Student: The target is an acylphosphatase from Halanaerobiales: MESKVRKHLYISGHVQGVGFRWYTNQQANNLGITGWVKNLNDGRVEAVLVGDKLKVNKMIDLIKQGSPLSEVEDLEIIDEEFQDEFSKFKVKY

The starting antibody Fv, numbered sequentially along each chain, is: VH: QVQLQESGPGLVKPSETLSLTCTVSGGSINTDEYVLTWIRQSPGKGLEWIGHIFDGRVTIYNPSLKSRLTISIDTSKTQFSLKLSSVTAADTAIYYCVRSDENGDDEIWGQGTMVTVSS VL: DIQMTQSPSSLSASVGDRVTITCQASQDIGKFFNWYQQKPGKAPKLLIYDASKLLTGVPSRFSGSGSGTDFTFTISSLQPEDIATYFCQHVNILYSAFGGGTKVEIK

Computed backbone of the complex, before any changes:
Amino acid sequence: MESKVRKHLYISGHVQGVGFRWYTNQQANNLGITGWVKNLNDGRVEAVLVGDKLKVNKMIDLIKQGSPLSEVEDLEIIDEEFQDEFSKFKVKY
Amino acid sequence: QVQLQESGPGLVKPSETLSLTCTVSGGSINTDEYVLTWIRQSPGKGLEWIGHIFDGRVTIYNPSLKSRLTISIDTSKTQFSLKLSSVTAADTAIYYCVRSDENGDDEIWGQGTMVTVSS
Amino acid sequence: DIQMTQSPSSLSASVGDRVTITCQASQDIGKFFNWYQQKPGKAPKLLIYDASKLLTGVPSRFSGSGSGTDFTFTISSLQPEDIATYFCQHVNILYSAFGGGTKVEIK
């Protein structure tokens, strides 16, 4: 049984223009998580997290905290089938 | 081929305001993608982070300089600027502007400009 | 504030020697850590980001390791063009600090 997971997140609140993408990128690379984070036109942030289940769960907790200037109001988490498709974590634009 | 160039007076009198401009050519200063930073270097303090502007113009300053410091951006001229008020001899340094991305793998420095604070 | 304590402040080595520089953070900073090279009269140049990732074009004789509070920079076989001062840096969205530097010379 694989311990690797893929989670797709939609993050709502005061999460754009507050350093959220930089924060998310730094935390993900620190935990060895691959995937990406981006701003959506509707004001949400979208992310895909791929990695060890325990590390991804820890990353989700860090995303709930958010960057120092942010206020996360809601978090939608979609479980997806693991695919080893990313070599690093990156900010997308 | 992106280049950063610092400009401003090389000599500033004590108690006056140091004002520097970084001009970016061959690239963007869009703060949605880039972190724009000022750093200085002196024999007494080595390399010292001054502050940065990023993510739609969020500005963060070194606490030791915050009360005297303004960093601003002019997107129409592809420039960002530093103003440091009430300067003393301790502010004598080479000043660098830096553009980096949020991914950490794209970073470009200006060549630096010497600023001397002297009567 | 986070202090970066870099050692040694200077060193001399022969061409081909292995060179090791260390940096300690005053608190746990994960991998939010970079290494720079500065040649005389030039701006610092980023070599290594996220503690261990080499920028494109940086020779493979340069490497970095560490996480948390203890970080190491290594030149596996010192070359004449590696004469420079090397700096460590911690950086995040709220703060940045540099180590005091290590001047590397050829003896």

All structures and binding outcomes here are predictions, with no experiment behind them.

What does heavy-chain D55L with light-chain N92V do?

Tutor: It scores level with the parent. In CDR-H2, D55 pairs with the target's R21 and hydrogen-bonds to its V18 and G19 backbone; leucine does neither. Light-chain position 92 contributes little either way. Heavy-chain E102 gains a salt bridge to R21, which may compensate.

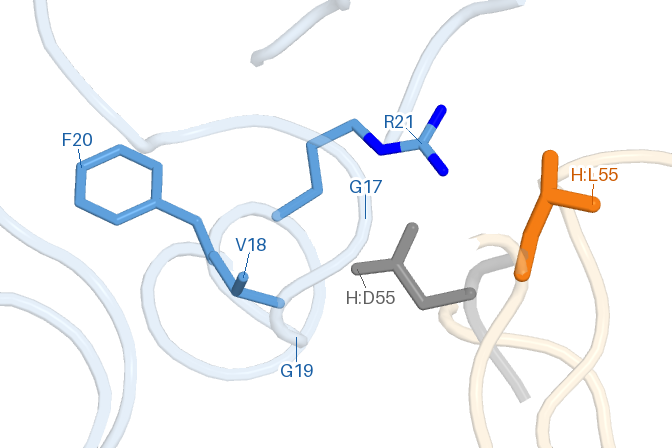
Heavy-chain D55L beside target G17 to R21, with the old side chain gray, the new orange and the target blue. Only one of the repeated predictions is pictured each time, with dashes for its possible hydrogen bonds; a bond that most other predictions lack is treated as absent in the text.

Student: And heavy-chain E33H/D55M with light-chain L94F?

Tutor: The predicted effect is negative. Methionine keeps only a contact with the target's G17, and histidine rests on its Y93 without the former backbone hydrogen bond. Phenylalanine touches target P68 as leucine did. The lost polar bonds are plausible causes.

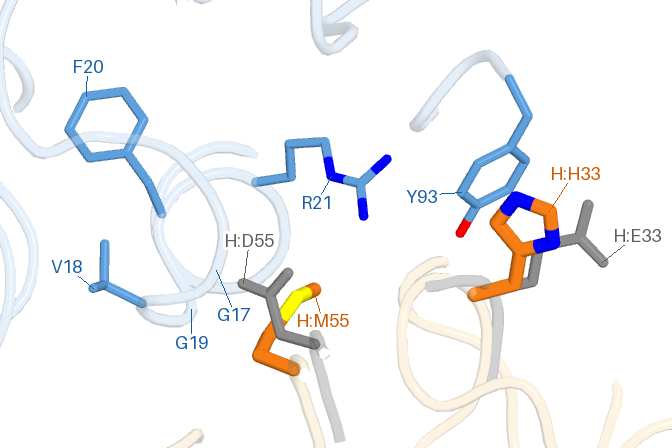
Heavy-chain D55M and E33H with target G17 to R21 and Y93.

Student: What about light-chain F32L alone?

Tutor: The score holds steady. This CDR-L1 ring lies across the target's helical Q26, Q27 and N30, while leucine reaches only Q26, so the wider coverage seems dispensable.

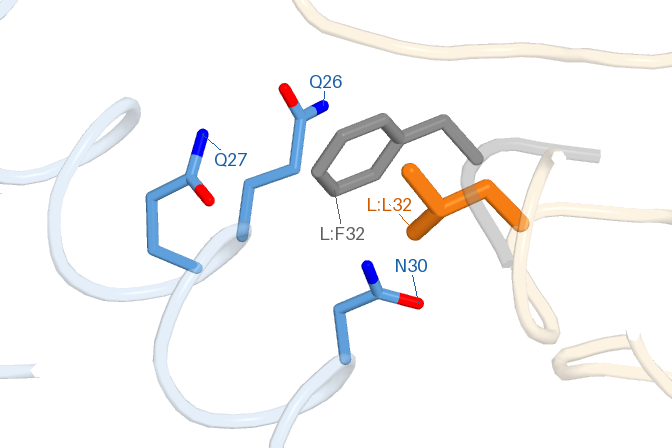
Light-chain F32L with target Q26, Q27 and N30.

Student: How does heavy-chain V58I/N103D fare?

Tutor: It scores far below the parent, and the model cannot place it reliably. V58 only grazes the target, whereas N103, in CDR-H3, lies against target K90 and V91 and bonds to the latter's backbone. Aspartate lacks the amide's hydrogen-bond donor, which may matter, but either substitution could be responsible.

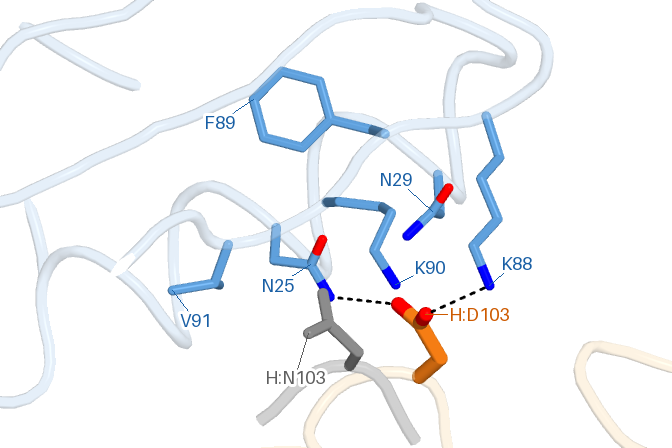
Heavy-chain N103D with target N25, N29 and K88 to V91.

Student: And heavy-chain N103Q?

Tutor: The predicted effect is neutral. Glutamine gives up the packing but hydrogen-bonds to the target's N25 and its F89 and V91 backbone. Either amide appears to suit this strand.

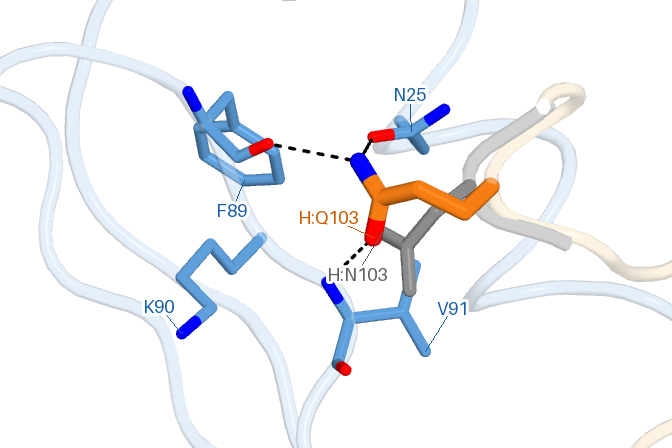
Heavy-chain N103Q with target N25, F89, K90 and V91.

Student: What of heavy-chain E33V with light-chain G30H/F32H?

Tutor: It scores about the same. Valine still touches the target's Y93, without the backbone bond. Both histidines meet target N30, H30 by packing and H32 by a hydrogen bond, perhaps offsetting the loss of the phenylalanine's contacts and light-chain K31's bond to N30.

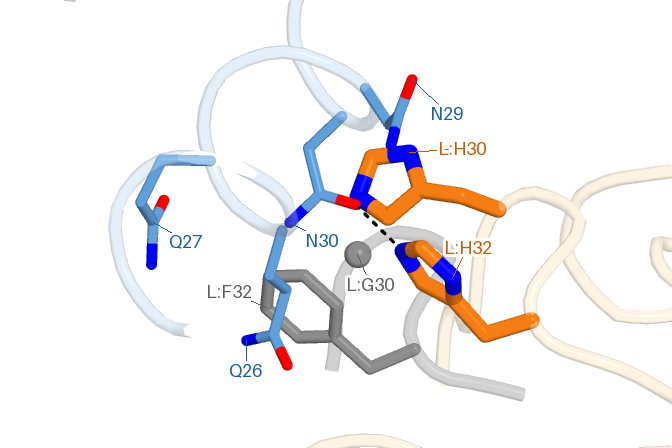
Light-chain F32H and G30H with target Q26, Q27, N29 and N30.

Student: Does heavy-chain V35W change anything?

Tutor: By the model, it is about as likely to bind. Both residues sit against the target's W22. With the bulkier one, heavy-chain F54 loses W22 and light-chain F32 gains it, so contacts seem merely redistributed.

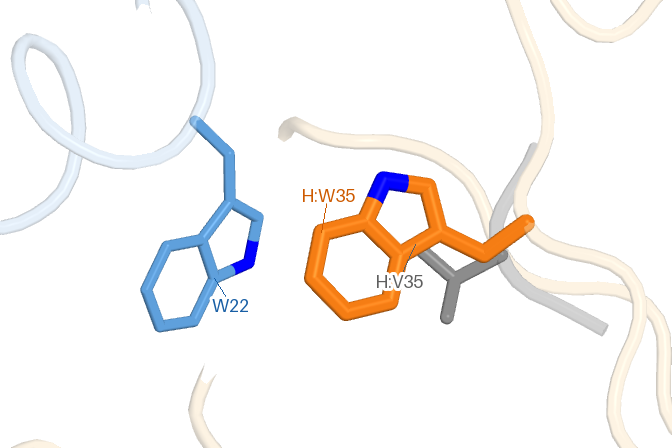
Heavy-chain V35W with target W22.

Student: What about heavy-chain V58I/E102K with light-chain F32L?

Tutor: This is computed to be strongly unfavorable, with no dependable placement. E102, in CDR-H3, touches the target's W22 and bonds to its N25 and Y93. Lysine there may be repelled by target R21. F32L was tolerated alone, but V58I is also a suspect.

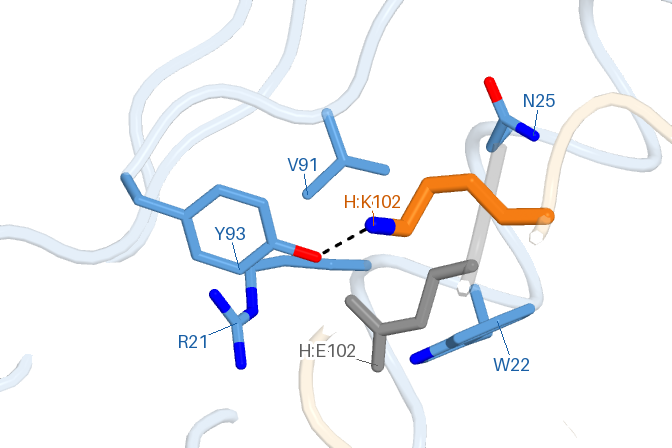
Heavy-chain E102K with target R21, W22, N25, V91 and Y93.

Student: And light-chain K53R?

Tutor: It scores above the parent and replaces it. In CDR-L2, lysine hydrogen-bonds to the target's N29, while arginine only brushes N29 and K88. Light-chain Y49 gains a bond to K88, so the benefit may be indirect.

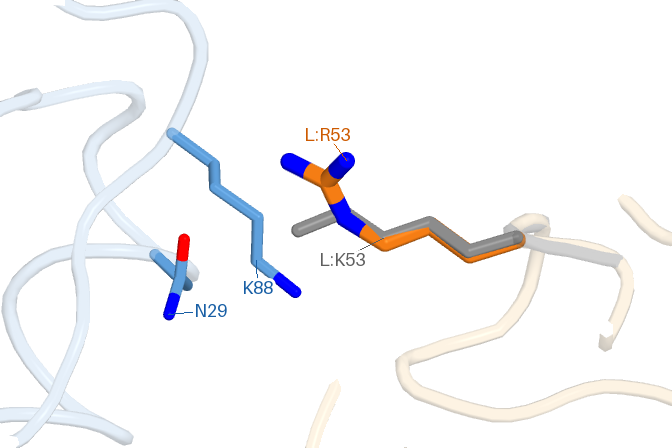
Light-chain K53R with target N29 and K88.

Student: What does heavy-chain E102R/D105E do?

Tutor: It is much less likely to bind, by the model. E105 preserves the salt bridge to target K88. R102 still touches the target's W22 but brings positive charge close to its R21, and heavy-chain D32 loses its backbone bond to R21. Repulsion is a reasonable inference, consistent with the lysine variant.

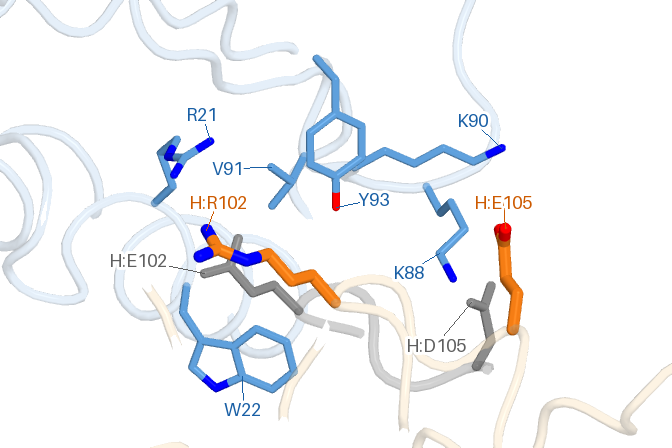
Heavy-chain E102R and D105E with target R21, W22, K88, K90, V91 and Y93.

Student: How about heavy-chain D32N/E102L with light-chain Y49H?

Tutor: The predicted effect is positive, and this becomes the parent. Leucine gives up the bond to target Y93 but nestles against R21, W22 and V91, keeping its backbone bond to N25. A nonpolar side chain plausibly suits that ring and its neighbors. N32, in CDR-H1, trades a salt bridge with R21 for a hydrogen bond, and framework H49 lets go of target K88. No substitution can be credited alone.

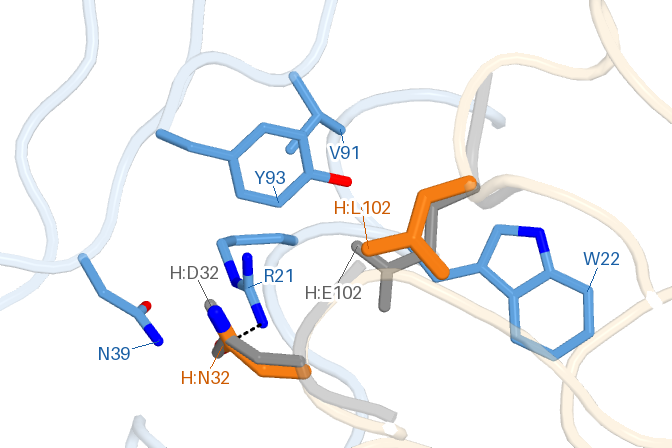
Heavy-chain E102L and D32N with target R21, W22, N39, V91 and Y93.

Student: And heavy-chain E33L/V35S with light-chain N92R?

Tutor: The variant scores far below the parent. Small, polar serine loses valine's contact with the target's W22, which R92 only skims. Leucine stays on target Y93 and adds a backbone bond. Uncovering W22 might hurt, but the three effects are entangled.

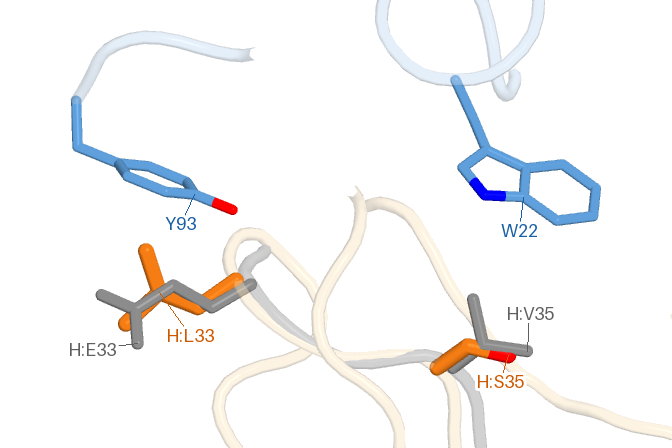
Heavy-chain E33L and V35S with target W22 and Y93.

Student: What about light-chain N92D/I93N?

Tutor: It is computed to be favorable and is carried forward. In CDR-L3, position 92 remains marginal, while 93 goes from packing against target G19, W22 and Y23 to light touches across that area. Light-chain V91 now reaches W22, so the loop may settle better, though the contacts explain little.

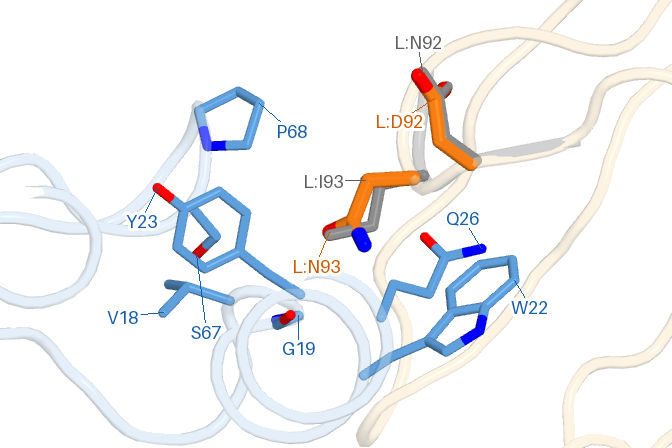
Light-chain I93N and N92D with target V18, G19, W22, Y23, Q26, S67 and P68.

Student: What happens on reverting with heavy-chain N32D?

Tutor: It scores on a par with the parent, which keeps asparagine. The backbone bond to target R21 persists, and the side-chain hydrogen bond becomes a salt bridge again. This suggests D32N contributed little to the earlier gain.

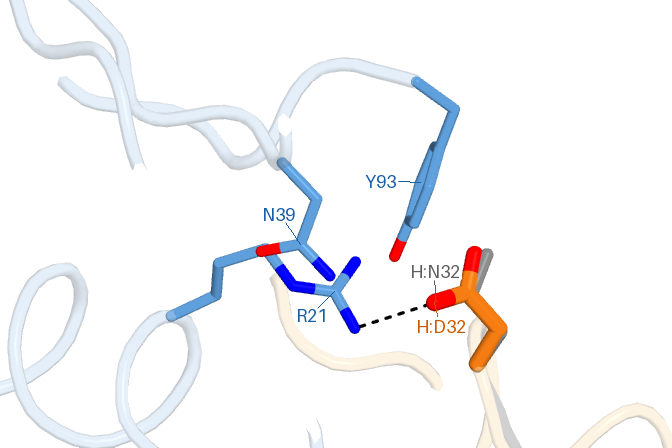
Heavy-chain N32D with target R21, N39 and Y93.

Student: And heavy-chain E33L by itself?

Tutor: The predicted effect is strongly negative. Leucine touches the target's Y93 as glutamate does and even adds a backbone bond, while light-chain K31 loses packing on target N30. That hardly explains the drop, and valine was tolerated here in an earlier combination. Still, E33L could account for the E33L/V35S/N92R result.

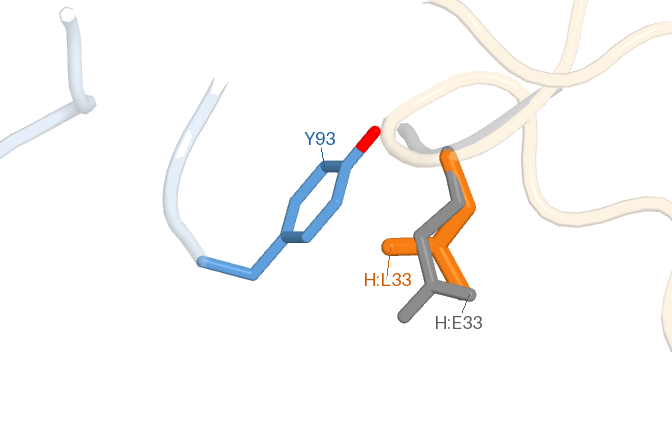
Heavy-chain E33L with target Y93.

Student: How does light-chain V91P fare?

Tutor: By the model, it is far less likely to bind. Valine touches the target's W22 and hydrogen-bonds through its backbone to Q26; proline keeps neither contact. Lacking a backbone NH and restricting the chain, it may reshape CDR-L3. Light-chain K31 also loses hold of target N30.

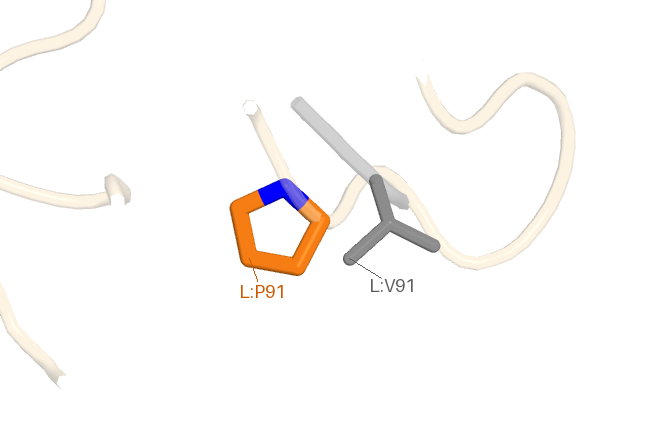
Light-chain V91P, with the old binder laid onto the new pose and no target residue near enough to draw.

Student: What of heavy-chain F54W/V58I?

Tutor: It is computed to be strongly unfavorable. Tryptophan keeps the contacts with target G19 and W22, and isoleucine extends from target V18 to G17 and L69. Yet heavy-chain N32 loses a bond to R21, and the light chain loosens on the target's helix. Extra bulk may displace the antibody. Every variant with V58I scores far lower, though none isolates it.

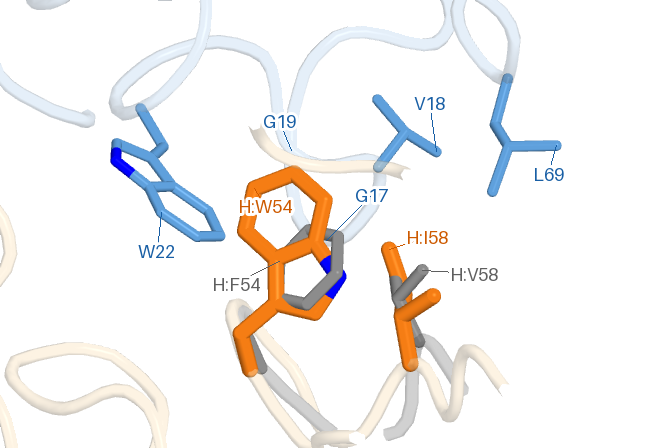
Heavy-chain V58I and F54W with target G17, V18, G19, W22 and L69.

Student: And heavy-chain D55L/D105Y with light-chain F32K?

Tutor: It scores far below the parent, and its placement is uncertain. The substitutions remove the acids paired with target R21 and K88, and the ring lying on its helix. D55L was tolerated earlier, but the possibly compensating heavy-chain E102 is now leucine. The losses may add up.

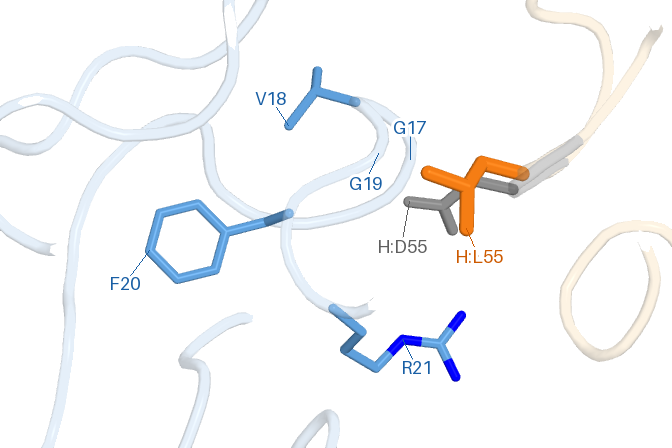
Heavy-chain D55L with target G17 to R21, the variant laid onto the earlier design's pose.

Student: Which design comes out best overall?

Tutor: The one carrying heavy-chain D32N/E102L and light-chain Y49H/K53R/N92D/I93N. It scores far above the start, with a confidently predicted interface: VH: QVQLQESGPGLVKPSETLSLTCTVSGGSINTNEYVLTWIRQSPGKGLEWIGHIFDGRVTIYNPSLKSRLTISIDTSKTQFSLKLSSVTAADTAIYYCVRSDLNGDDEIWGQGTMVTVSS VL: DIQMTQSPSSLSASVGDRVTITCQASQDIGKFFNWYQQKPGKAPKLLIHDASRLLTGVPSRFSGSGSGTDFTFTISSLQPEDIATYFCQHVDNLYSAFGGGTKVEIK

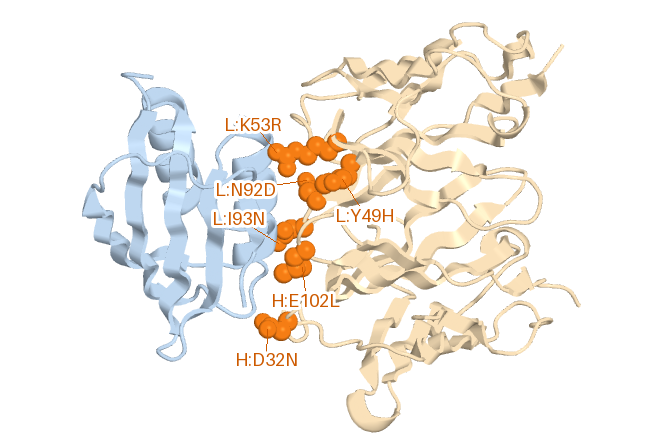
The final complex, target pale blue and binder pale orange, with side chains that differ from the start as orange spheres.

Student: So what does this target want from a binder?

Tutor: The predictions favor surrounding its W22 with nonpolar and aromatic side chains: heavy-chain V35, H52, F54 and L102, and light-chain V91. They favor acids at heavy-chain 55 and 105, facing target R21 and K88, aspartate or asparagine at 32, and an amide at 103 for the target's strand backbone. On the light chain, they favor arginine at 53 near target N29 and the polar pair D92/N93, while position 32 accepts some variety.

They disfavor heavy-chain E33L and light-chain V91P, each tested alone. On evidence from combinations only, they also disfavor positive charge at heavy-chain 102, aspartate at 103 and extra bulk at 54 and 58.